Designing an antibody Fv against a tail fiber protein

The target is a tail fiber protein, possibly just one domain of it: MATKAQLAEALNAGTITHSRYRVTLQQFVGMAVGNAKFTPISSPEKFPVKSSQPKFSVVCQGEEITALWEYDNMYFECSDGVLAYHVEGEHLF

Its site consists mostly of loops, with a helical stretch. The starting Fv is: VH: QVQLVQSGAEVKKPGASVKVSCKASGYTFTSYNIHWVRQAPGQGLEWMGRIIPKYGYTKYAPRLQDRVTMTRDTSTSTVYMELSSLRSEDTAVYYCARHDGDTIHSLQYWGQGTTVTVSS VL: DVVMTQSPLSLPVTLGQPASISCKSSQSLLFGDDVSLLNWFQQRPGQSPRRLIYEASNRSSGVPDRFSGSGSGTDFTLKISRVEAEDVGVYYCMQSLQLPPTFGQGTRLEIK

In silico complex, binder last:
Amino acid sequence: MATKAQLAEALNAGTITHSRYRVTLQQFVGMAVGNAKFTPISSPEKFPVKSSQPKFSVVCQGEEITALWEYDNMYFECSDGVLAYHVEGEHLF
Amino acid sequence: QVQLVQSGAEVKKPGASVKVSCKASGYTFTSYNIHWVRQAPGQGLEWMGRIIPKYGYTKYAPRLQDRVTMTRDTSTSTVYMELSSLRSEDTAVYYCARHDGDTIHSLQYWGQGTTVTVSS
Amino acid sequence: DVVMTQSPLSLPVTLGQPASISCKSSQSLLFGDDVSLLNWFQQRPGQSPRRLIYEASNRSSGVPDRFSGSGSGTDFTLKISRVEAEDVGVYYCMQSLQLPPTFGQGTRLEIK
């Protein structure tokens, strides 16, 4: 399971992929949010487990990380805690 | 269990407007987009547009954008579709459908449909 | 817009026999390497559409295994291995890769 630092680096480099579709995370998000921009936000202490949104998986440096996209926020369950981002852009679908 | 319940059938004259409601239950209303699809008698399915309930943002089919308005009321978990300047070719069954959270942009849950008849 | 073309438009079938419906898109529906964003819906007489298949080949929950989807890119097929009386209705493909989502013209399945 990748660390928060590894995930953040991979996100900035555009190398995170969606496990199911094997597209980049930017391409996946781009299906719903045009010109999406990820901005770090304060992370919760625990990964959200009681969301109405389904969890998905991404691959970071060959390792799967559980992710959740809820409203404008995306959360990643890293080995050393939760990393959270605000996702903003043009809502397409 | 997810449920979309639509308002009842409408009979309208040409030039009038119709407003159809779609009440959602069984899920977090603001977490999923609602699409509207219509079907003229004996015809196929035509996408009309969608609304993002959290923000109220809309996208409409270009052919209808001058006449369609979609709104929502988050306090009642209800979306509305209003079609103005009605014509006889607007006679159709109108469906609301919810985006499926497990797949990209697929429509799994459908309302029961609302028949709108436009006749002189 | 992505144009979706179904064939045949009318499909009379004997009970218990297989049925096959074709759907062709004017553009590739691939998202990533091998996932096609193609959906199949069934509309029984007097009812709302019901999703049968998503992502070209995945059956929705509660859909009998006699329904299967195949194909990739631009060419897709819905198959019913043994048609039952309850399968009467109109079948639609729909692409969900691009806005607006677009439907095929429909294939009317009838028992002959």

Numbering is sequential along each chain. Binder residues carry VH or VL, and all others belong to the target. The site includes a hydrophobic patch (Tyr21, Val23, Phe28, Met31) beside basic Arg20 and Arg22, plus loops at Ser52–Pro54, Tyr71–Asp72 and Glu90–Phe93. All structures and outcomes here come from prediction, not from measurement.

1. The first candidate combines VH p.Asp102Gly and p.Ile104Pro in CDR-H3. The aspartate's backbone hydrogen-bonds to Arg20, and the isoleucine rests against Tyr21, Phe28 and Met31. The modelled interface improves, and both substitutions are kept. The glycine backbone bonds to Tyr21 and the proline covers Tyr21 and Met31, although VH Ser31 loses its bond to Ser52 and VH Arg50 its bond to Phe93. Flexible glycine and rigid proline may together shape the loop favorably.

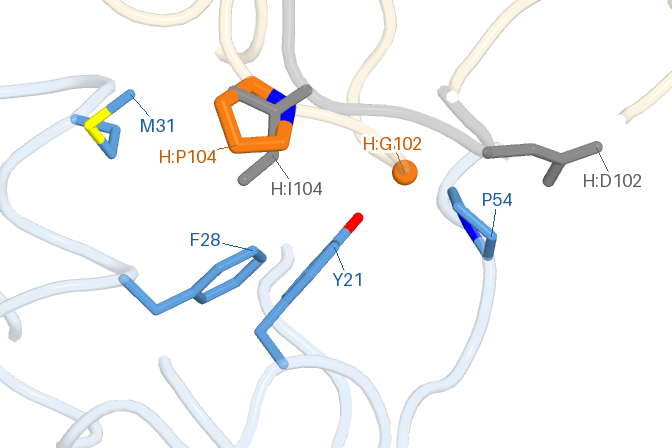
VH p.Asp102Gly and p.Ile104Pro, with old side chains gray, new ones orange, and target Tyr21, Phe28, Met31 and Pro54 blue. Here and below, any dashes link polar atoms that lie close in one sampled model; the text goes by what most predictions agree on, which may be fewer bonds.

2. VH p.Ile52Tyr changes a CDR-H2 residue that grazes Ala32, while VH p.His105Gly removes a CDR-H3 ring that lies against Met31 and bonds to its backbone. Predicted affinity decreases relative to the best design so far. The tyrosine only brushes Tyr71, and the glycine holds no lasting contact. Losing the grip on Met31 is a plausible cause.

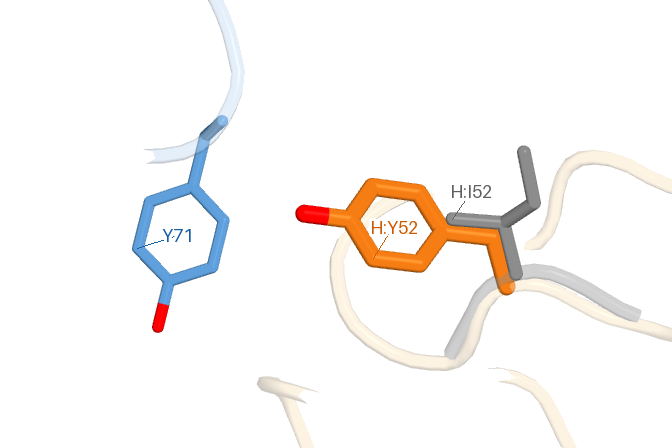
VH p.Ile52Tyr near Tyr71, with the old binder laid onto the new pose.

3. Next come VH p.Gly101Tyr in CDR-H3 and VL p.Glu55Phe in CDR-L2. The glycine skims Gln53 and Pro54; the glutamate forms a salt bridge with Arg20 and a hydrogen bond with Tyr21. The pair is expected to hurt badly. No reliable pose emerges, so it is only an inference that Arg20 misses its charge partner or that the added rings crowd the site.

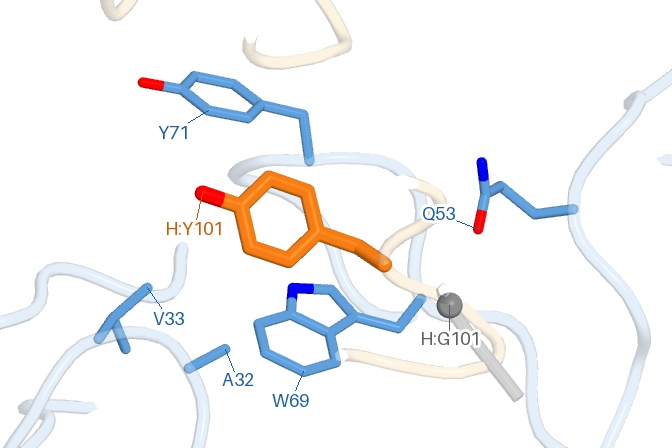
VH p.Gly101Tyr with Ala32, Val33, Gln53, Trp69 and Tyr71.

4. This candidate joins VH p.Ile52Val to VL p.Phe31Met and p.Leu37Lys in CDR-L1. The phenylalanine spans Tyr21, Val23, Phe28 and Met31, while the isoleucine and leucine lightly touch Ala32 and Met31, respectively. The modelled interface deteriorates sharply, and the binder cannot be placed with confidence. Removing a broad ring while adding charge beside a hydrophobic patch may be responsible.

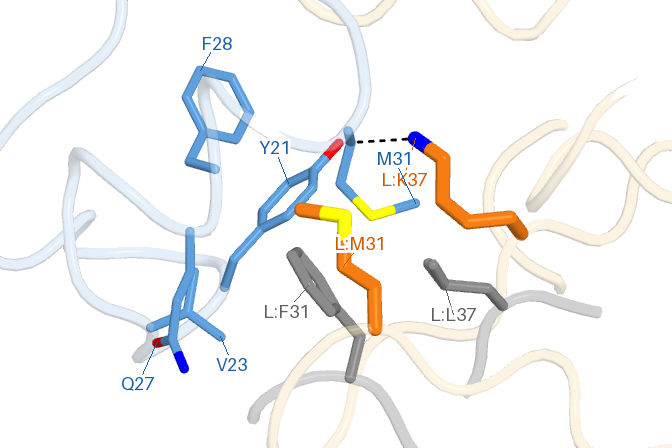
VL p.Phe31Met and p.Leu37Lys with Tyr21, Val23, Gln27, Phe28 and Met31.

5. VH p.Thr28Asn alters a CDR-H1 contact with Tyr71, and VL p.Gly32Val alters a CDR-L1 glycine at the edge of Tyr21 and Val23. Together they are predicted to be very harmful. With the pose uncertain, contacts cannot explain this, though a branched side chain may distort a turn that relies on glycine.

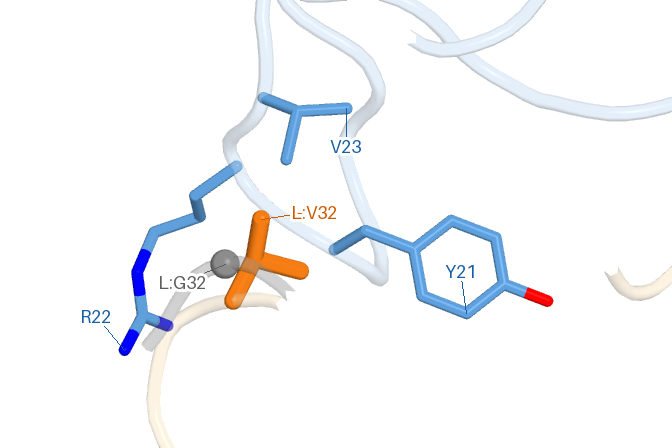
VL p.Gly32Val near Tyr21, Arg22 and Val23, with the variant laid onto the earlier design's pose.

6. Here VH p.Ile52Leu accompanies VL p.Gly32Ile and p.Asp33Ala. The isoleucine and glycine make only marginal contacts, but the aspartate pairs with the charge of Arg22 and bonds backbone to backbone with Tyr21. Predicted affinity decreases steeply, with no dependable pose. Alanine cannot keep the salt bridge, and bulk at the neighboring position may add strain.

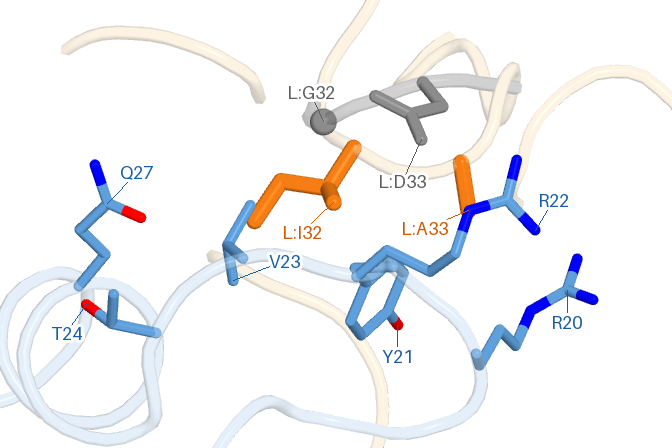
VL p.Asp33Ala and p.Gly32Ile near Arg20 through Thr24 and Gln27, with the variant laid onto the earlier design's pose.

7. VH p.Asn33Leu in CDR-H1 and VH p.Tyr55Asn in CDR-H2 are tried with VL p.Gly32Ile. In the best design so far, the asparagine has no stable partner, the tyrosine brushes Val87 and Gly89, and the glycine borders Tyr21 and Val23. The set is expected to reduce affinity greatly, and its pose is unresolved. Replacing VL Gly32 is the thread shared with the previous two candidates, which makes it a suspect without isolating it.

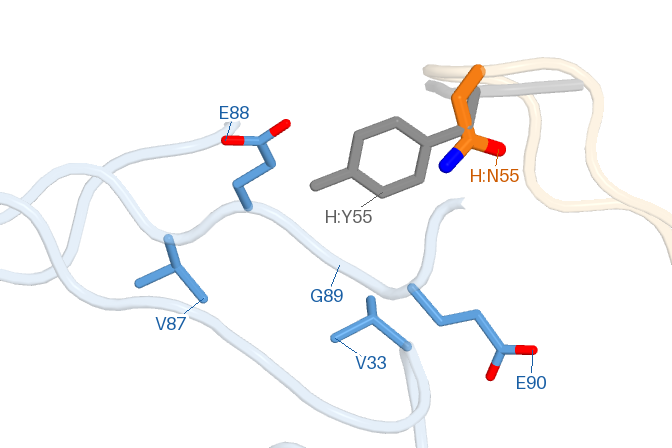
VH p.Tyr55Asn near Val33 and Val87 through Glu90, with the variant laid onto the earlier design's pose.

8. VH p.Tyr32Phe, p.Arg50Asn and p.Ile52Gln span CDR-H1 and CDR-H2. The tyrosine bonds to the Ser52 backbone and leans on Gln53, the arginine has no persistent contact, and the isoleucine grazes Ala32. Predicted affinity increases, and all three carry forward. The phenylalanine lies against Ser52 and Gln53, the asparagine hydrogen-bonds to His91 and meets Phe93, and the glutamine skims Tyr71 and His91. Elsewhere, VH Thr28 gains a bond to Ser52, VH Tyr55 reaches Asp72, and VL Pro101 meets Phe93. Trading a long, idle arginine for a short amide may let the target's C-terminal end settle closer, but the credit belongs to the set.

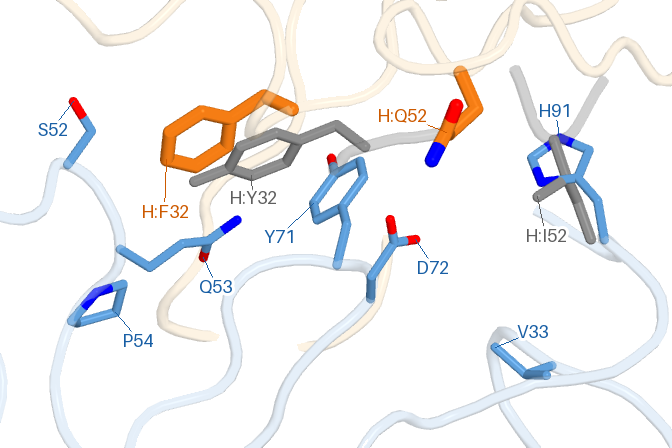
VH p.Tyr32Phe and p.Ile52Gln with Ser52, Gln53, Tyr71, Asp72 and His91.

9. VH p.Asn50Ser shortens the residue engaging His91 and Phe93, and VH p.Pro104Met replaces the proline against Tyr21. Compared with the new best design so far, the modelled interface deteriorates severely. The methionine reaches Tyr21 and Phe28, but the serine only grazes Phe93. Serine is probably too short to bond to His91, and the loop may also miss proline's rigidity.

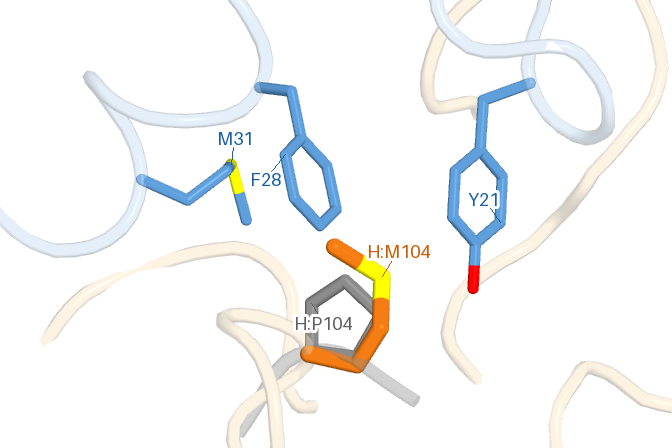
VH p.Pro104Met with Tyr21, Phe28 and Met31.

10. VH p.Phe32Tyr and p.Gly102Asp restore starting residues, alongside VH p.Gln52Tyr. The phenylalanine covers Ser52 and Gln53; the glycine lightly touches Tyr21 and Pro54, as the glutamine does Tyr71 and His91. This combination is predicted to be strongly harmful. VH Tyr32 bonds to Ser52 and Gln53, VH Tyr52 presses against Tyr71 and His91, and VH Asp102 meets Pro54. However, VH Asn50 loses its His91 bond, perhaps because the new ring displaces the histidine.

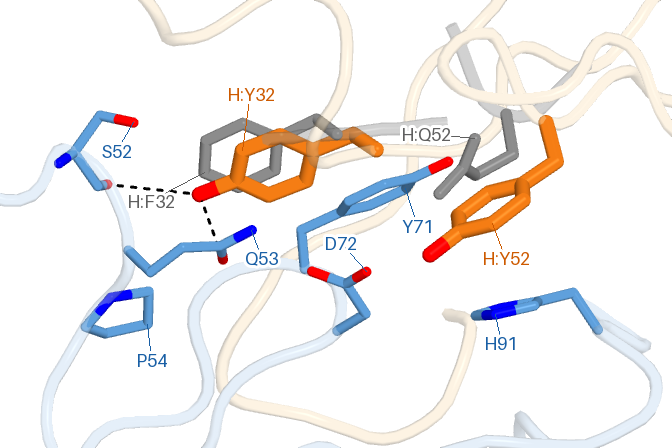
VH p.Phe32Tyr and p.Gln52Tyr with Ser52, Gln53, Tyr71 and His91.

11. VH p.Thr58Ser and p.Lys59Trp in CDR-H2 come with VH p.Pro104Met. The threonine grazes His91, the lysine lies along Leu92, and the proline meets Tyr21. A large decrease in predicted affinity follows. Neither new CDR-H2 residue holds the target, and the methionine contacts Phe28 and Met31 instead of Tyr21. VH His105 loses its packing against Met31 and VH Asn50 its bond to His91, suggesting that the larger side chains unsettle their neighbors.

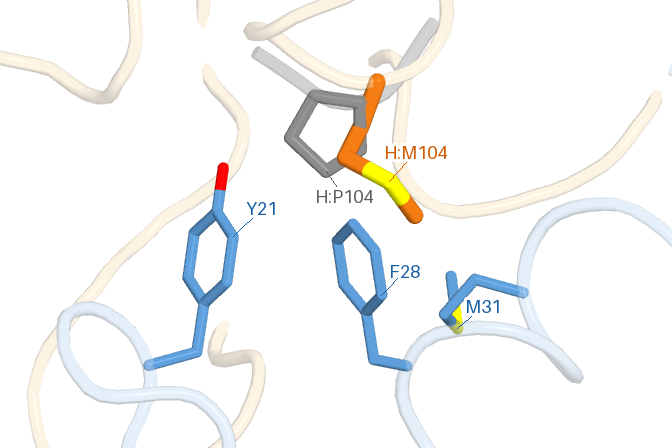
VH p.Pro104Met beside Tyr21, Phe28 and Met31.

12. The substitutions here are VH p.His35Met, p.Tyr55Asn and p.Gly101Tyr, one in each VH CDR. The histidine contacts Phe93, the tyrosine hydrogen-bonds to Asp72, and the glycine skims Gln53 and Pro54. They are expected to reduce affinity. The new tyrosine finds Trp69 and Tyr71, but the methionine and asparagine disengage. VH His99 picks up Phe93 while VH His105 and VL Pro101 release it, and the VH Asn50 bond to His91 disappears. The added packing apparently cannot repay these losses.

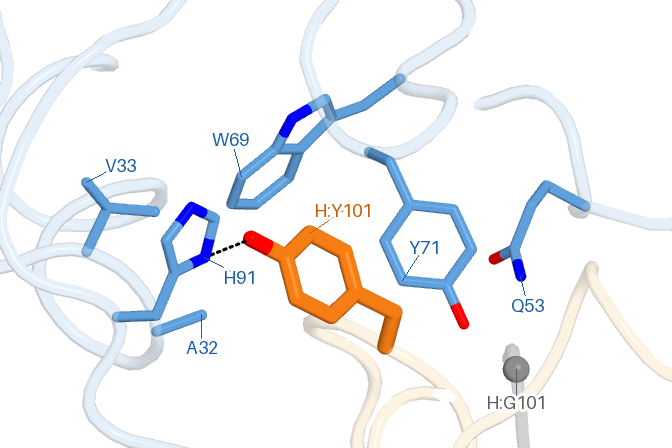
VH p.Gly101Tyr near Gln53, Trp69, Tyr71 and His91, with the old binder laid onto the new pose.

13. VH p.Phe32Ala removes the ring against Ser52 and Gln53, and VH p.Tyr57Gln removes a CDR-H2 ring against His91. The modelled interface deteriorates. Both replacements make only glancing contacts, and hydrogen bonds from VH Thr28 to Ser52 and VH Asn50 to His91 vanish. VH Tyr27 and VH Arg98 now engage Ser52, and VH Gln52 meets His91, which may partly offset the missing aromatic surface.

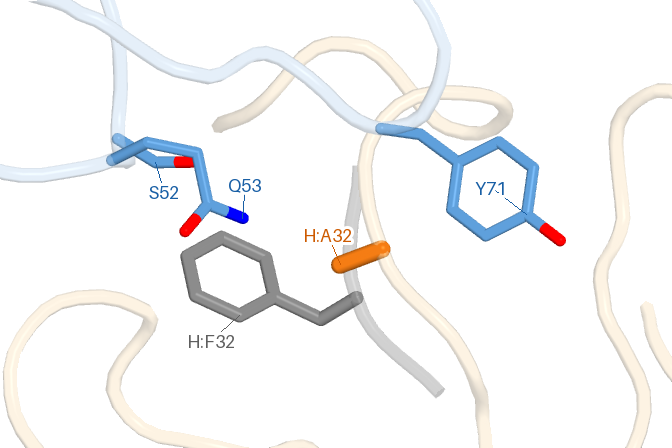
VH p.Phe32Ala with Ser52, Gln53 and Tyr71.

14. VH p.Phe32Tyr and p.Gln52Tyr return with VH p.Pro104Phe. The old residues respectively cover Ser52 and Gln53, brush Tyr71 and His91, and rest on Tyr21. The trio is expected to hurt considerably. The new phenylalanine spans Tyr21, Phe28 and Met31, VH Tyr32 bonds to the Ser52 backbone, and VH Tyr52 meets His91. Yet VH Asn50 again loses its His91 bond, VH Thr28 its backbone bond to Ser52, and VH Tyr55 its packing against Asp72. Extra bulk seems to cost the surrounding fit.

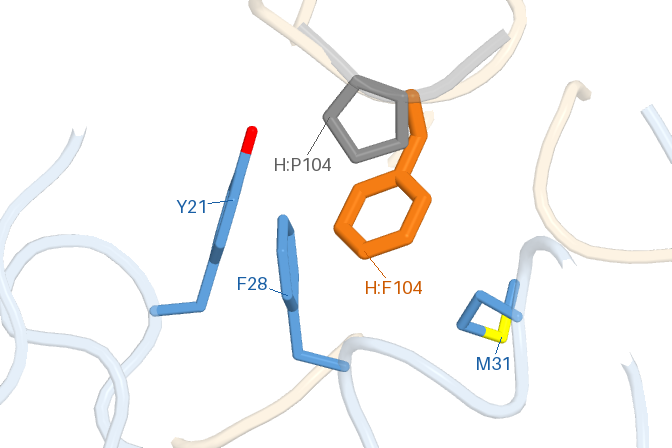
VH p.Pro104Phe with Tyr21, Phe28 and Met31.

15. VL p.Gly32Tyr, p.Val35Gln and p.Glu55Gln all border Tyr21. The glycine grazes it, the valine sits against it, and the glutamate bonds to it while pairing with Arg20. Predicted affinity decreases sharply. The tyrosine contacts Tyr21, Val23 and Met31 and bonds to the Gln27 backbone, and VL Gln35 bonds to Tyr21, but VL Gln55 has no steady partner. The pose shifts, with VH gaining contacts at Leu92 and Phe93 but losing hydrogen bonds to Ser52 and Gln53. That movement and the missing salt bridge probably outweigh the gains.

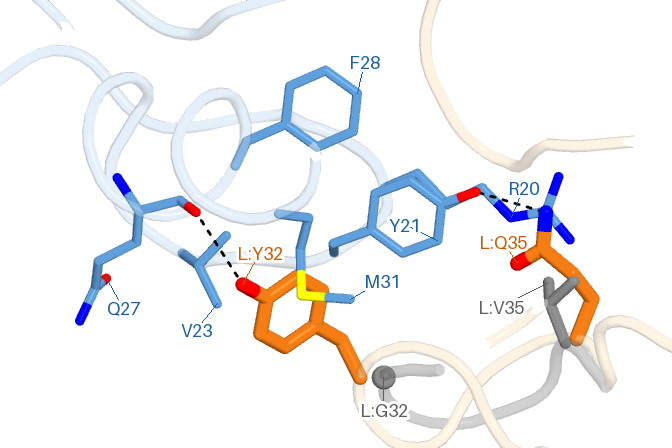
VL p.Gly32Tyr and p.Val35Gln near Tyr21, Val23, Gln27 and Met31, with the old binder laid onto the new pose.

The overall best is candidate 8, carrying VH p.Tyr32Phe, p.Arg50Asn, p.Ile52Gln, p.Asp102Gly and p.Ile104Pro with an unchanged VL. Its modelled interface is far better than the starting one and is predicted with moderate confidence. Its sequence is: VH: QVQLVQSGAEVKKPGASVKVSCKASGYTFTSFNIHWVRQAPGQGLEWMGNIQPKYGYTKYAPRLQDRVTMTRDTSTSTVYMELSSLRSEDTAVYYCARHDGGTPHSLQYWGQGTTVTVSS VL: DVVMTQSPLSLPVTLGQPASISCKSSQSLLFGDDVSLLNWFQQRPGQSPRRLIYEASNRSSGVPDRFSGSGSGTDFTLKISRVEAEDVGVYYCMQSLQLPPTFGQGTRLEIK

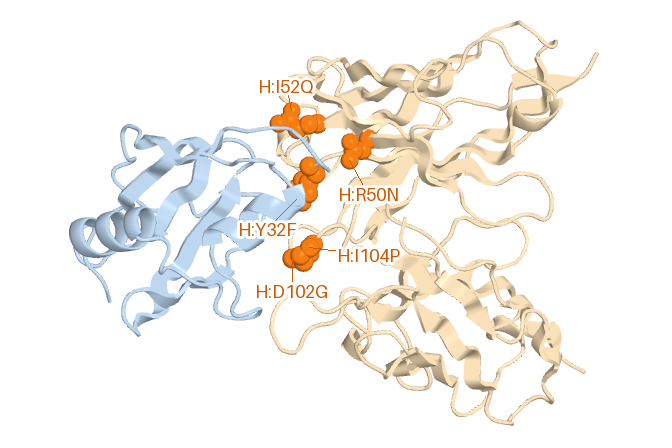
The whole final complex, with the target pale blue, the binder pale orange, and side chains that differ from the start as orange spheres.

The predictions favor a binder that covers the hydrophobic patch with aromatic VL Phe31, supported by nonpolar VL Val35 and VL Leu97, compact VH Pro104 and the VH His105 ring. They favor acids opposite the arginines: VL Asp33 and VL Asp34 at Arg22, and VL Glu55 at Arg20. At the target's C-terminal end, they favor the short amide of VH Asn50 bonding to His91, aromatic VH Tyr57 alongside, and VH His35, VL Leu99 and VL Pro101 around Phe93. Polar VH Thr28 and aromatic VH Phe32 hold the Ser52 loop, while VH Tyr55 bonds to Asp72.

Since every candidate combines substitutions, these preferences are inferences. The predictions argue against replacing VL Gly32 or VH Gly101, removing the acids that pair with the arginines, or putting tyrosine at VH position 52 or bulk at VH position 104. Above all, they disfavor extra packing that comes at the cost of existing hydrogen bonds and salt bridges.